The target was a eukaryotic CENP-V/GFA domain-containing protein.

Target sequence: MTRRPMLLEGSCHCGRVSIRMESRAPYPFCICHCHADTKTAGAMNCNIRAQASSLVVKGEEHVRVYQAEYDGVPSSHKRHFCQHCASYLWAADERWPEWIYPFASCIDTPLPAVRPEDQRHIMTDYKLSHVSIPDDVPPSNRFPEYPVTSLEEWHRERGWYLG

Starting minibinder sequence: GLDEKPLKKAAEPTLRIIMEEVYIRMIKWFKKRGDKEGAERAEEYLERLEKARGKKEIIELAKEFVDGLNDEQEKRFKKVLREEMSFMYQ

All structures and binding effects were computed from modelled interfaces, not measured.

The first variant combined I24W and F87R. Binder Ile24, in helix 2, had rested against target Val73, while Phe87, in helix 5, had grazed target Trp96. The modelled interface deteriorated, and the binder could not be placed reliably. Added bulk or a poorly accommodated charge may have been responsible.

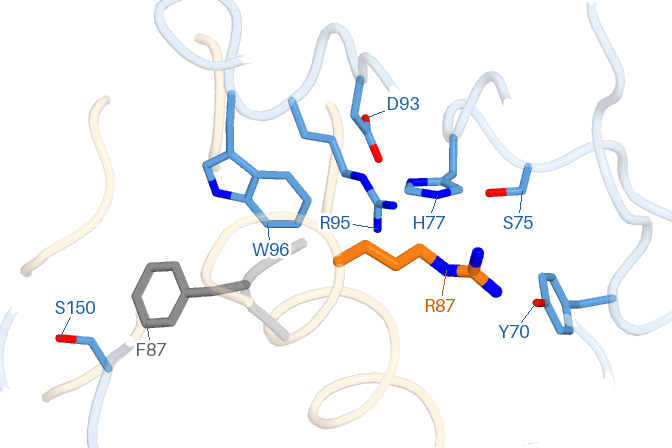
F87R overlaid on the earlier pose near target His77, Asp93 and Trp96, with the old side chain gray, the new one orange and target residues blue. Here and below, any dashes link polar atoms that lie close in one sampled model; a bond that most other predictions lack is treated as absent in the text.

E83D and E84A altered neighbours in helix 5. Glu83 had contacted target Tyr146, and Glu84 had held target Arg95 through a salt bridge and a backbone hydrogen bond. This variant was predicted to bind more weakly than the starting design. Its placement was uncertain; alanine cannot form the salt bridge, though shortening residue 83 may also have mattered.

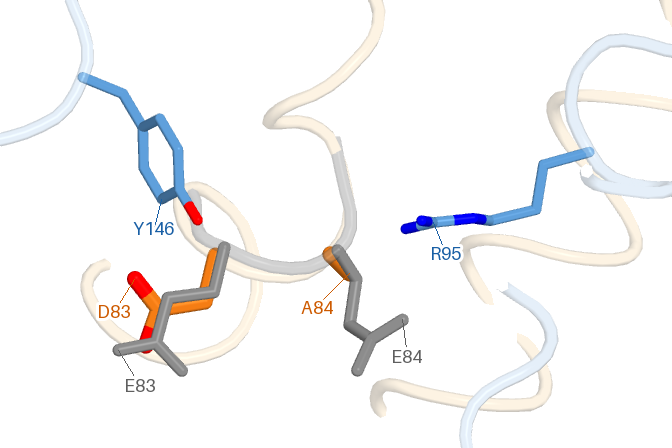
E83D and E84A beside target Arg95 and Tyr146.

K28M replaced a helix 2 lysine that lay against target Val73. The substitution was predicted to be tolerated, and the starting design remained the current lead. Methionine kept the contact, suggesting that it needed no positive charge, although binder Ile17 lost touch with target Glu94, and Ile18 with target Arg95.

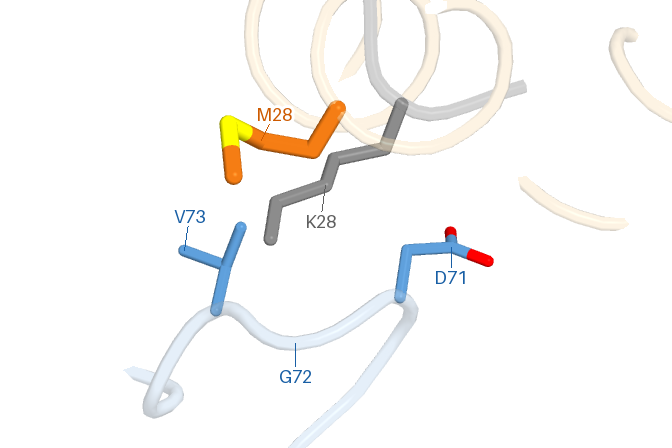
K28M beside target Asp71, Gly72 and Val73.

In helix 5, M88L changed a methionine that leaned on target Trp96. The result was a poorer predicted binder with no dependable binding arrangement. Branched leucine may have fitted the indole ring less well than flexible methionine.

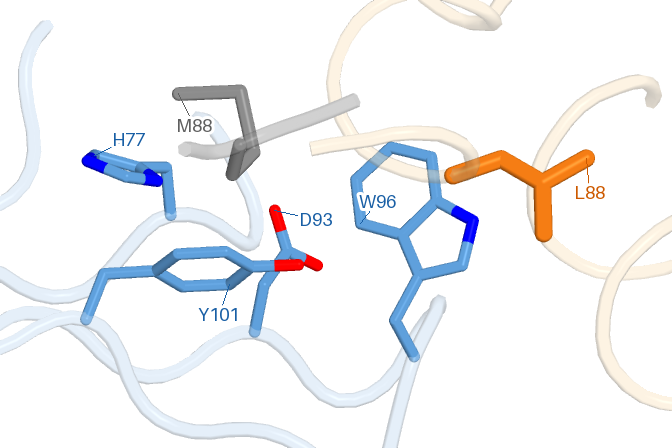
M88L overlaid on the earlier pose near target His77, Asp93, Trp96 and Tyr101.

The next variant paired A10L with I24K. Ala10, in a binder loop, had no consistent partner, while Ile24 touched target Val73. The modelled interface improved greatly, and this became the current lead. Leu10 now packed against target Trp96, and Lys24 kept the Val73 contact, which binder Lys28 largely gave up. Binder Glu21 also gained a hydrogen bond to the backbone of target Ser76. Covering the tryptophan with a larger hydrophobic group plausibly helped, but neither substitution was tested alone.

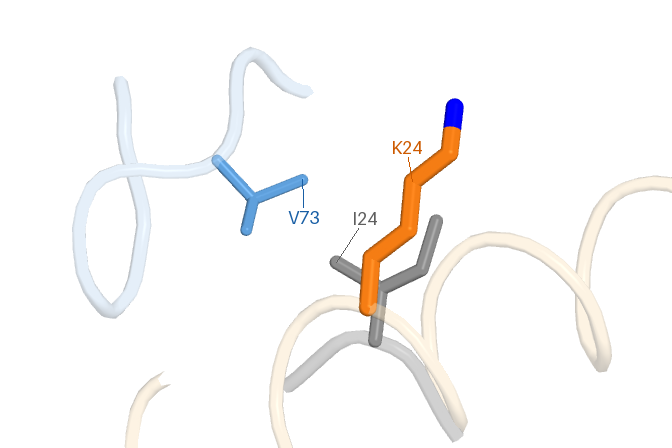
I24K beside target Val73.

E84I, made on this new background, replaced the glutamate paired with target Arg95. It was expected to reduce affinity sharply, and no reliable complex emerged. Together with the earlier variant containing Ala84, this suggested that the target arginine needed an acidic partner here.

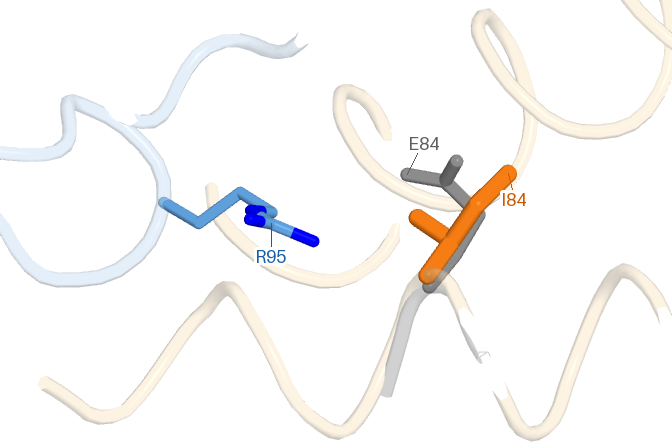
E84I overlaid on the earlier pose beside target Arg95.

S86I and Y89M came together in helix 5, where Ser86 had touched target Tyr146 and the backbone of Tyr89 had hydrogen-bonded to target Arg120. The pair was predicted to be severely damaging. With the binder's position unresolved, crowding at 86 and loss of the aromatic ring at 89 both remained possible causes.

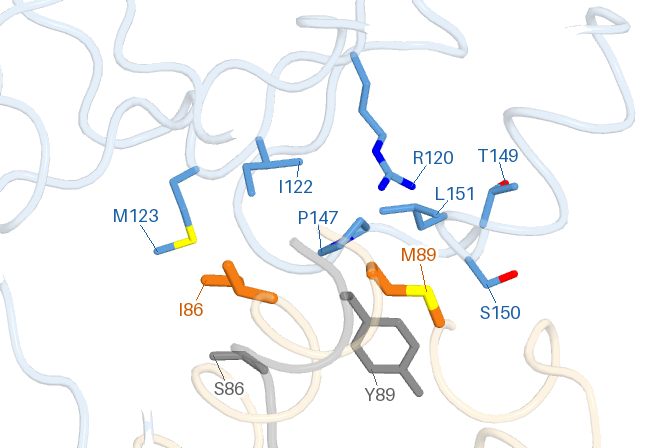
S86I and Y89M near target Arg120, Ile122 and Pro147.

T14R changed a helix 2 threonine that nestled against target Arg95 and Trp96 and hydrogen-bonded to the Arg95 backbone. The variant was predicted to bind far more weakly. Arg14 kept the hydrogen bond and the Trp96 contact and added a salt bridge to target Glu98. However, it no longer packed against Arg95, which also lost its salt bridge to binder Glu21. A long, positive side chain probably disturbed the fit around the target arginine.

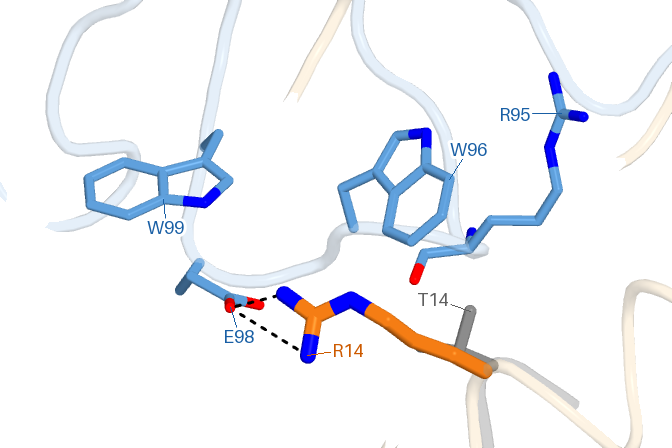
T14R near target Arg95, Trp96 and Glu98.

Y89F removed the hydroxyl from the binder tyrosine whose backbone bonded to target Arg120. The modelled interface deteriorated markedly, leaving no trustworthy placement. The earlier contact did not explain this, since phenylalanine has the same backbone.

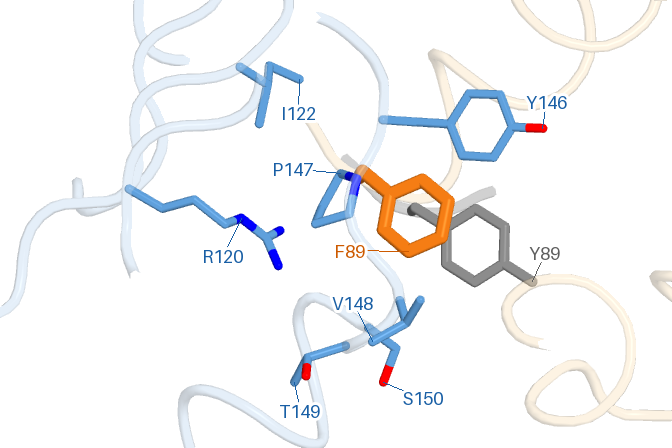
Y89F near target Arg120, Pro147 and Ser150.

K28L was combined with R76M. Binder Lys28 now only brushed target Asp71, Gly72 and Val73, whereas Arg76, in helix 5, formed a salt bridge with Asp71. This was a much poorer predicted binder, and its contacts could not be assigned. Because position 28 had earlier accepted methionine, losing the salt bridge seemed the likelier cause, though R76M was never isolated.

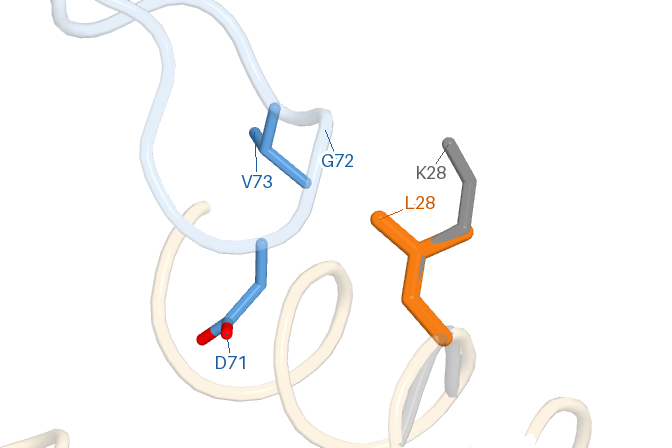
K28L overlaid on the earlier pose near target Asp71, Gly72 and Val73.

T14Y put an aromatic ring in place of the threonine lying against target Arg95 and Trp96. It was predicted to be highly damaging, and the binder found no convincing orientation. As with arginine, the side chain may have been too large for this site.

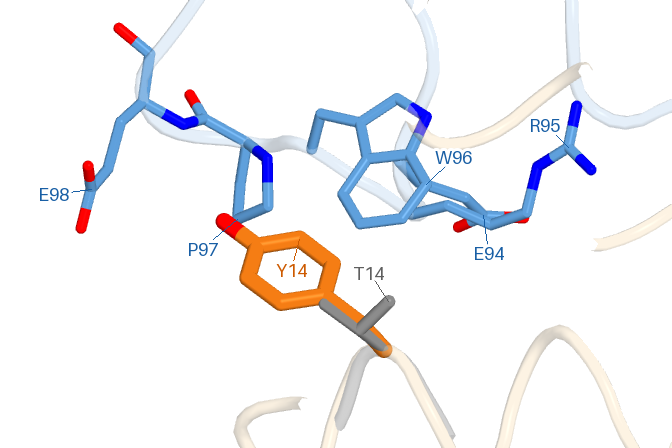
T14Y overlaid on the earlier pose near target Glu94, Arg95 and Trp96.

R82E reversed the charge of a helix 5 arginine that paired with target Glu145 and touched target Tyr146. The reversal was predicted to be tolerated but was not carried forward. Glu82 kept the tyrosine contact while sitting close to the like-charged Glu145. Binder Lys79 took over the salt bridge and Tyr89 reached target Asn47, which may have offset the repulsion.

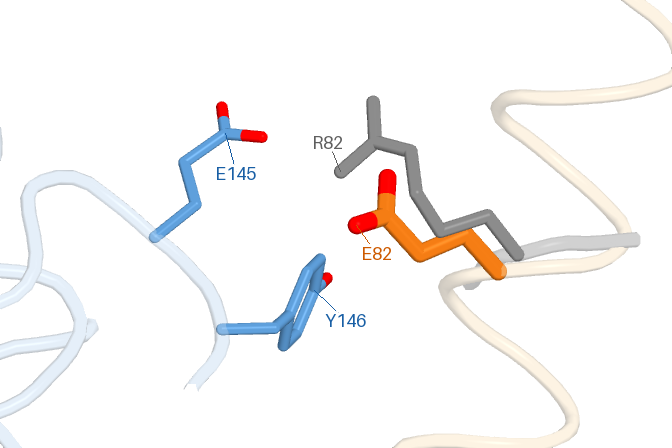
R82E beside target Glu145 and Tyr146.

I18E and S86L affected both contacting helices: Ile18 had lain against target Arg95, and Ser86 against target Tyr146. Together they were expected to reduce affinity substantially. No clear binding geometry emerged, so the cost could have come from lost hydrophobic packing at 18, extra bulk at 86, or both.

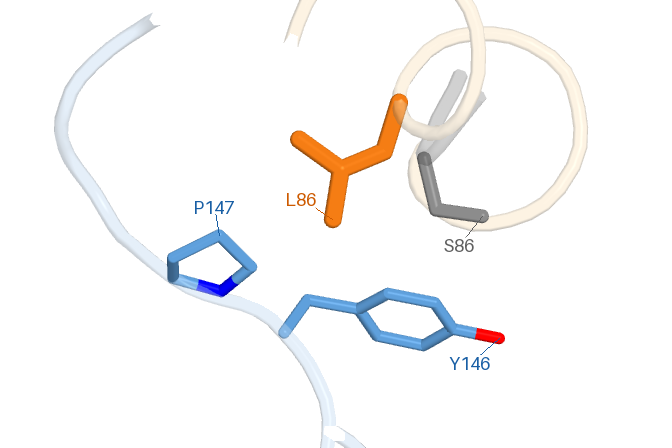
S86L beside target Tyr146 and Pro147.

Another variant joined I17H with R82L. Ile17, in helix 2, had contacted target Glu94 and Arg95, and Arg82 had engaged target Glu145 and Tyr146. The modelled interface deteriorated severely. His17 retained only the Arg95 contact, and Leu82 had no stable partner. Binder Glu21 lost its bonds to target Ser76 and Arg95, although Tyr89 gained contact with target Pro147. The accumulated losses on both helices probably mattered more than any single one.

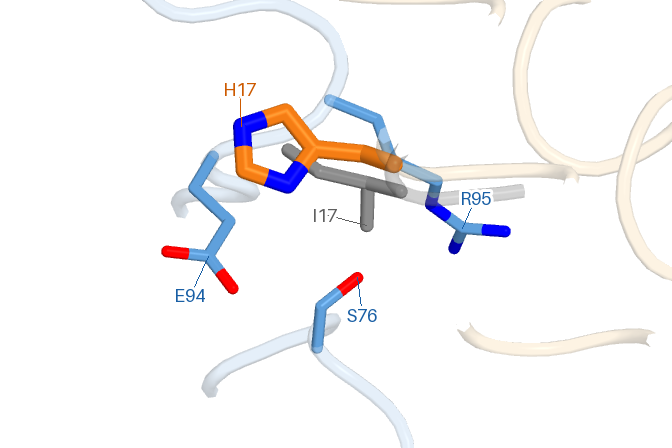
I17H near target Ser76, Glu94 and Arg95.

K28N exchanged the lysine that skimmed target Asp71, Gly72 and Val73 for a shorter, neutral amide. The variant was predicted to bind much more tightly and became the current lead. Asn28 hydrogen-bonded to the backbone of target Asp71. Loops often expose backbone groups, and asparagine apparently had the reach and polarity to engage one, which methionine's side chain could not do.

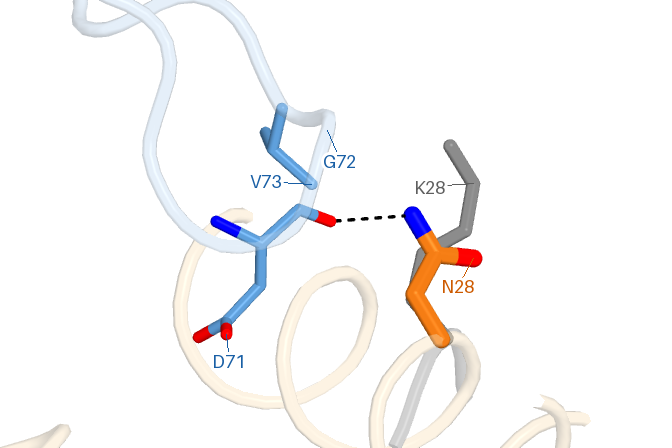
K28N beside target Asp71, Gly72 and Val73.

E21L then replaced the helix 2 glutamate that hydrogen-bonded to the side chain and backbone of target Ser76. The substitution was predicted to be advantageous and was kept. Leu21 made only glancing contact with target Val73, Pro74, Ser76 and Arg95, so the contacts did not explain the gain. One possibility is that stripping water from the glutamate had cost more than its hydrogen bonds returned.

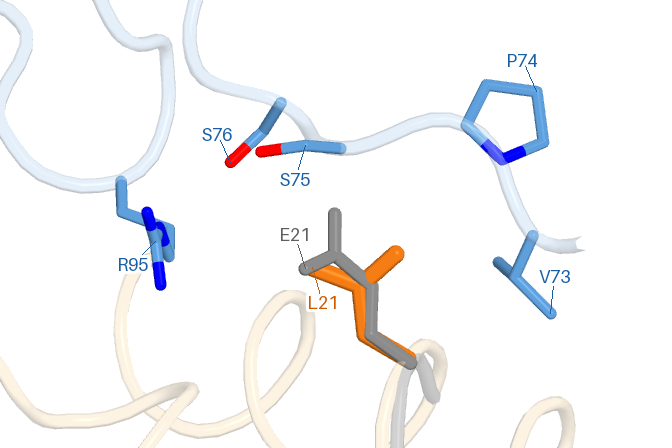
E21L near target Val73, Pro74, Ser76 and Arg95.

The best design overall carried A10L, E21L, I24K and K28N. It was a far better predicted binder than the starting design, and its interface was modelled with confidence.

Final sequence: GLDEKPLKKLAEPTLRIIMELVYKRMINWFKKRGDKEGAERAEEYLERLEKARGKKEIIELAKEFVDGLNDEQEKRFKKVLREEMSFMYQ

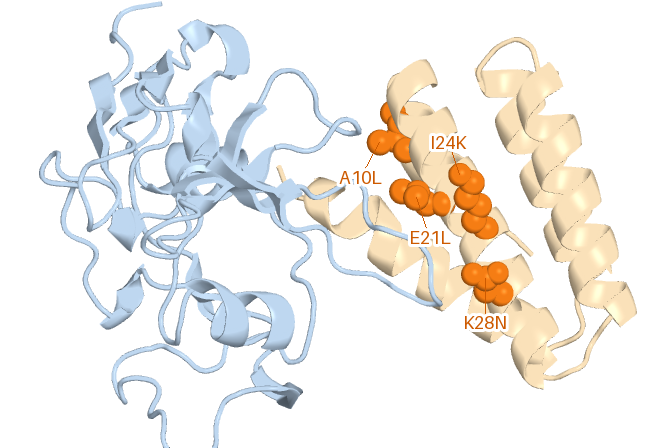
The final complex, with the target pale blue, the binder pale orange and the side chains from A10L, E21L, I24K and K28N as orange spheres.

The predictions favored a binder that surrounded target Arg95 and Trp96 with a compact hydrogen-bonding threonine at 14, hydrophobic side chains at 10, 17 and 18, and glutamate at 84. Along the target loop from Tyr70 to Val73, they favored asparagine at 28 for the Asp71 backbone, with binder Arg25 and Arg76 retained opposite that residue's charge. Binder Lys24 covered target Val73, though its benefit could not be separated from that of Leu10, and leucine was preferred to glutamate at 21. In helix 5, the best model kept Ser86 against target Tyr146 and Phe87 against target His77, while position 82 had tolerated a charge reversal.

The predictions argued most directly against large side chains at binder position 14, removing the acid at 84, and even the conservative-looking M88L and Y89F. Bulk at 86, polar residues at 17 or 18 and loss of Arg76 also looked unfavorable, but each was seen only alongside another substitution.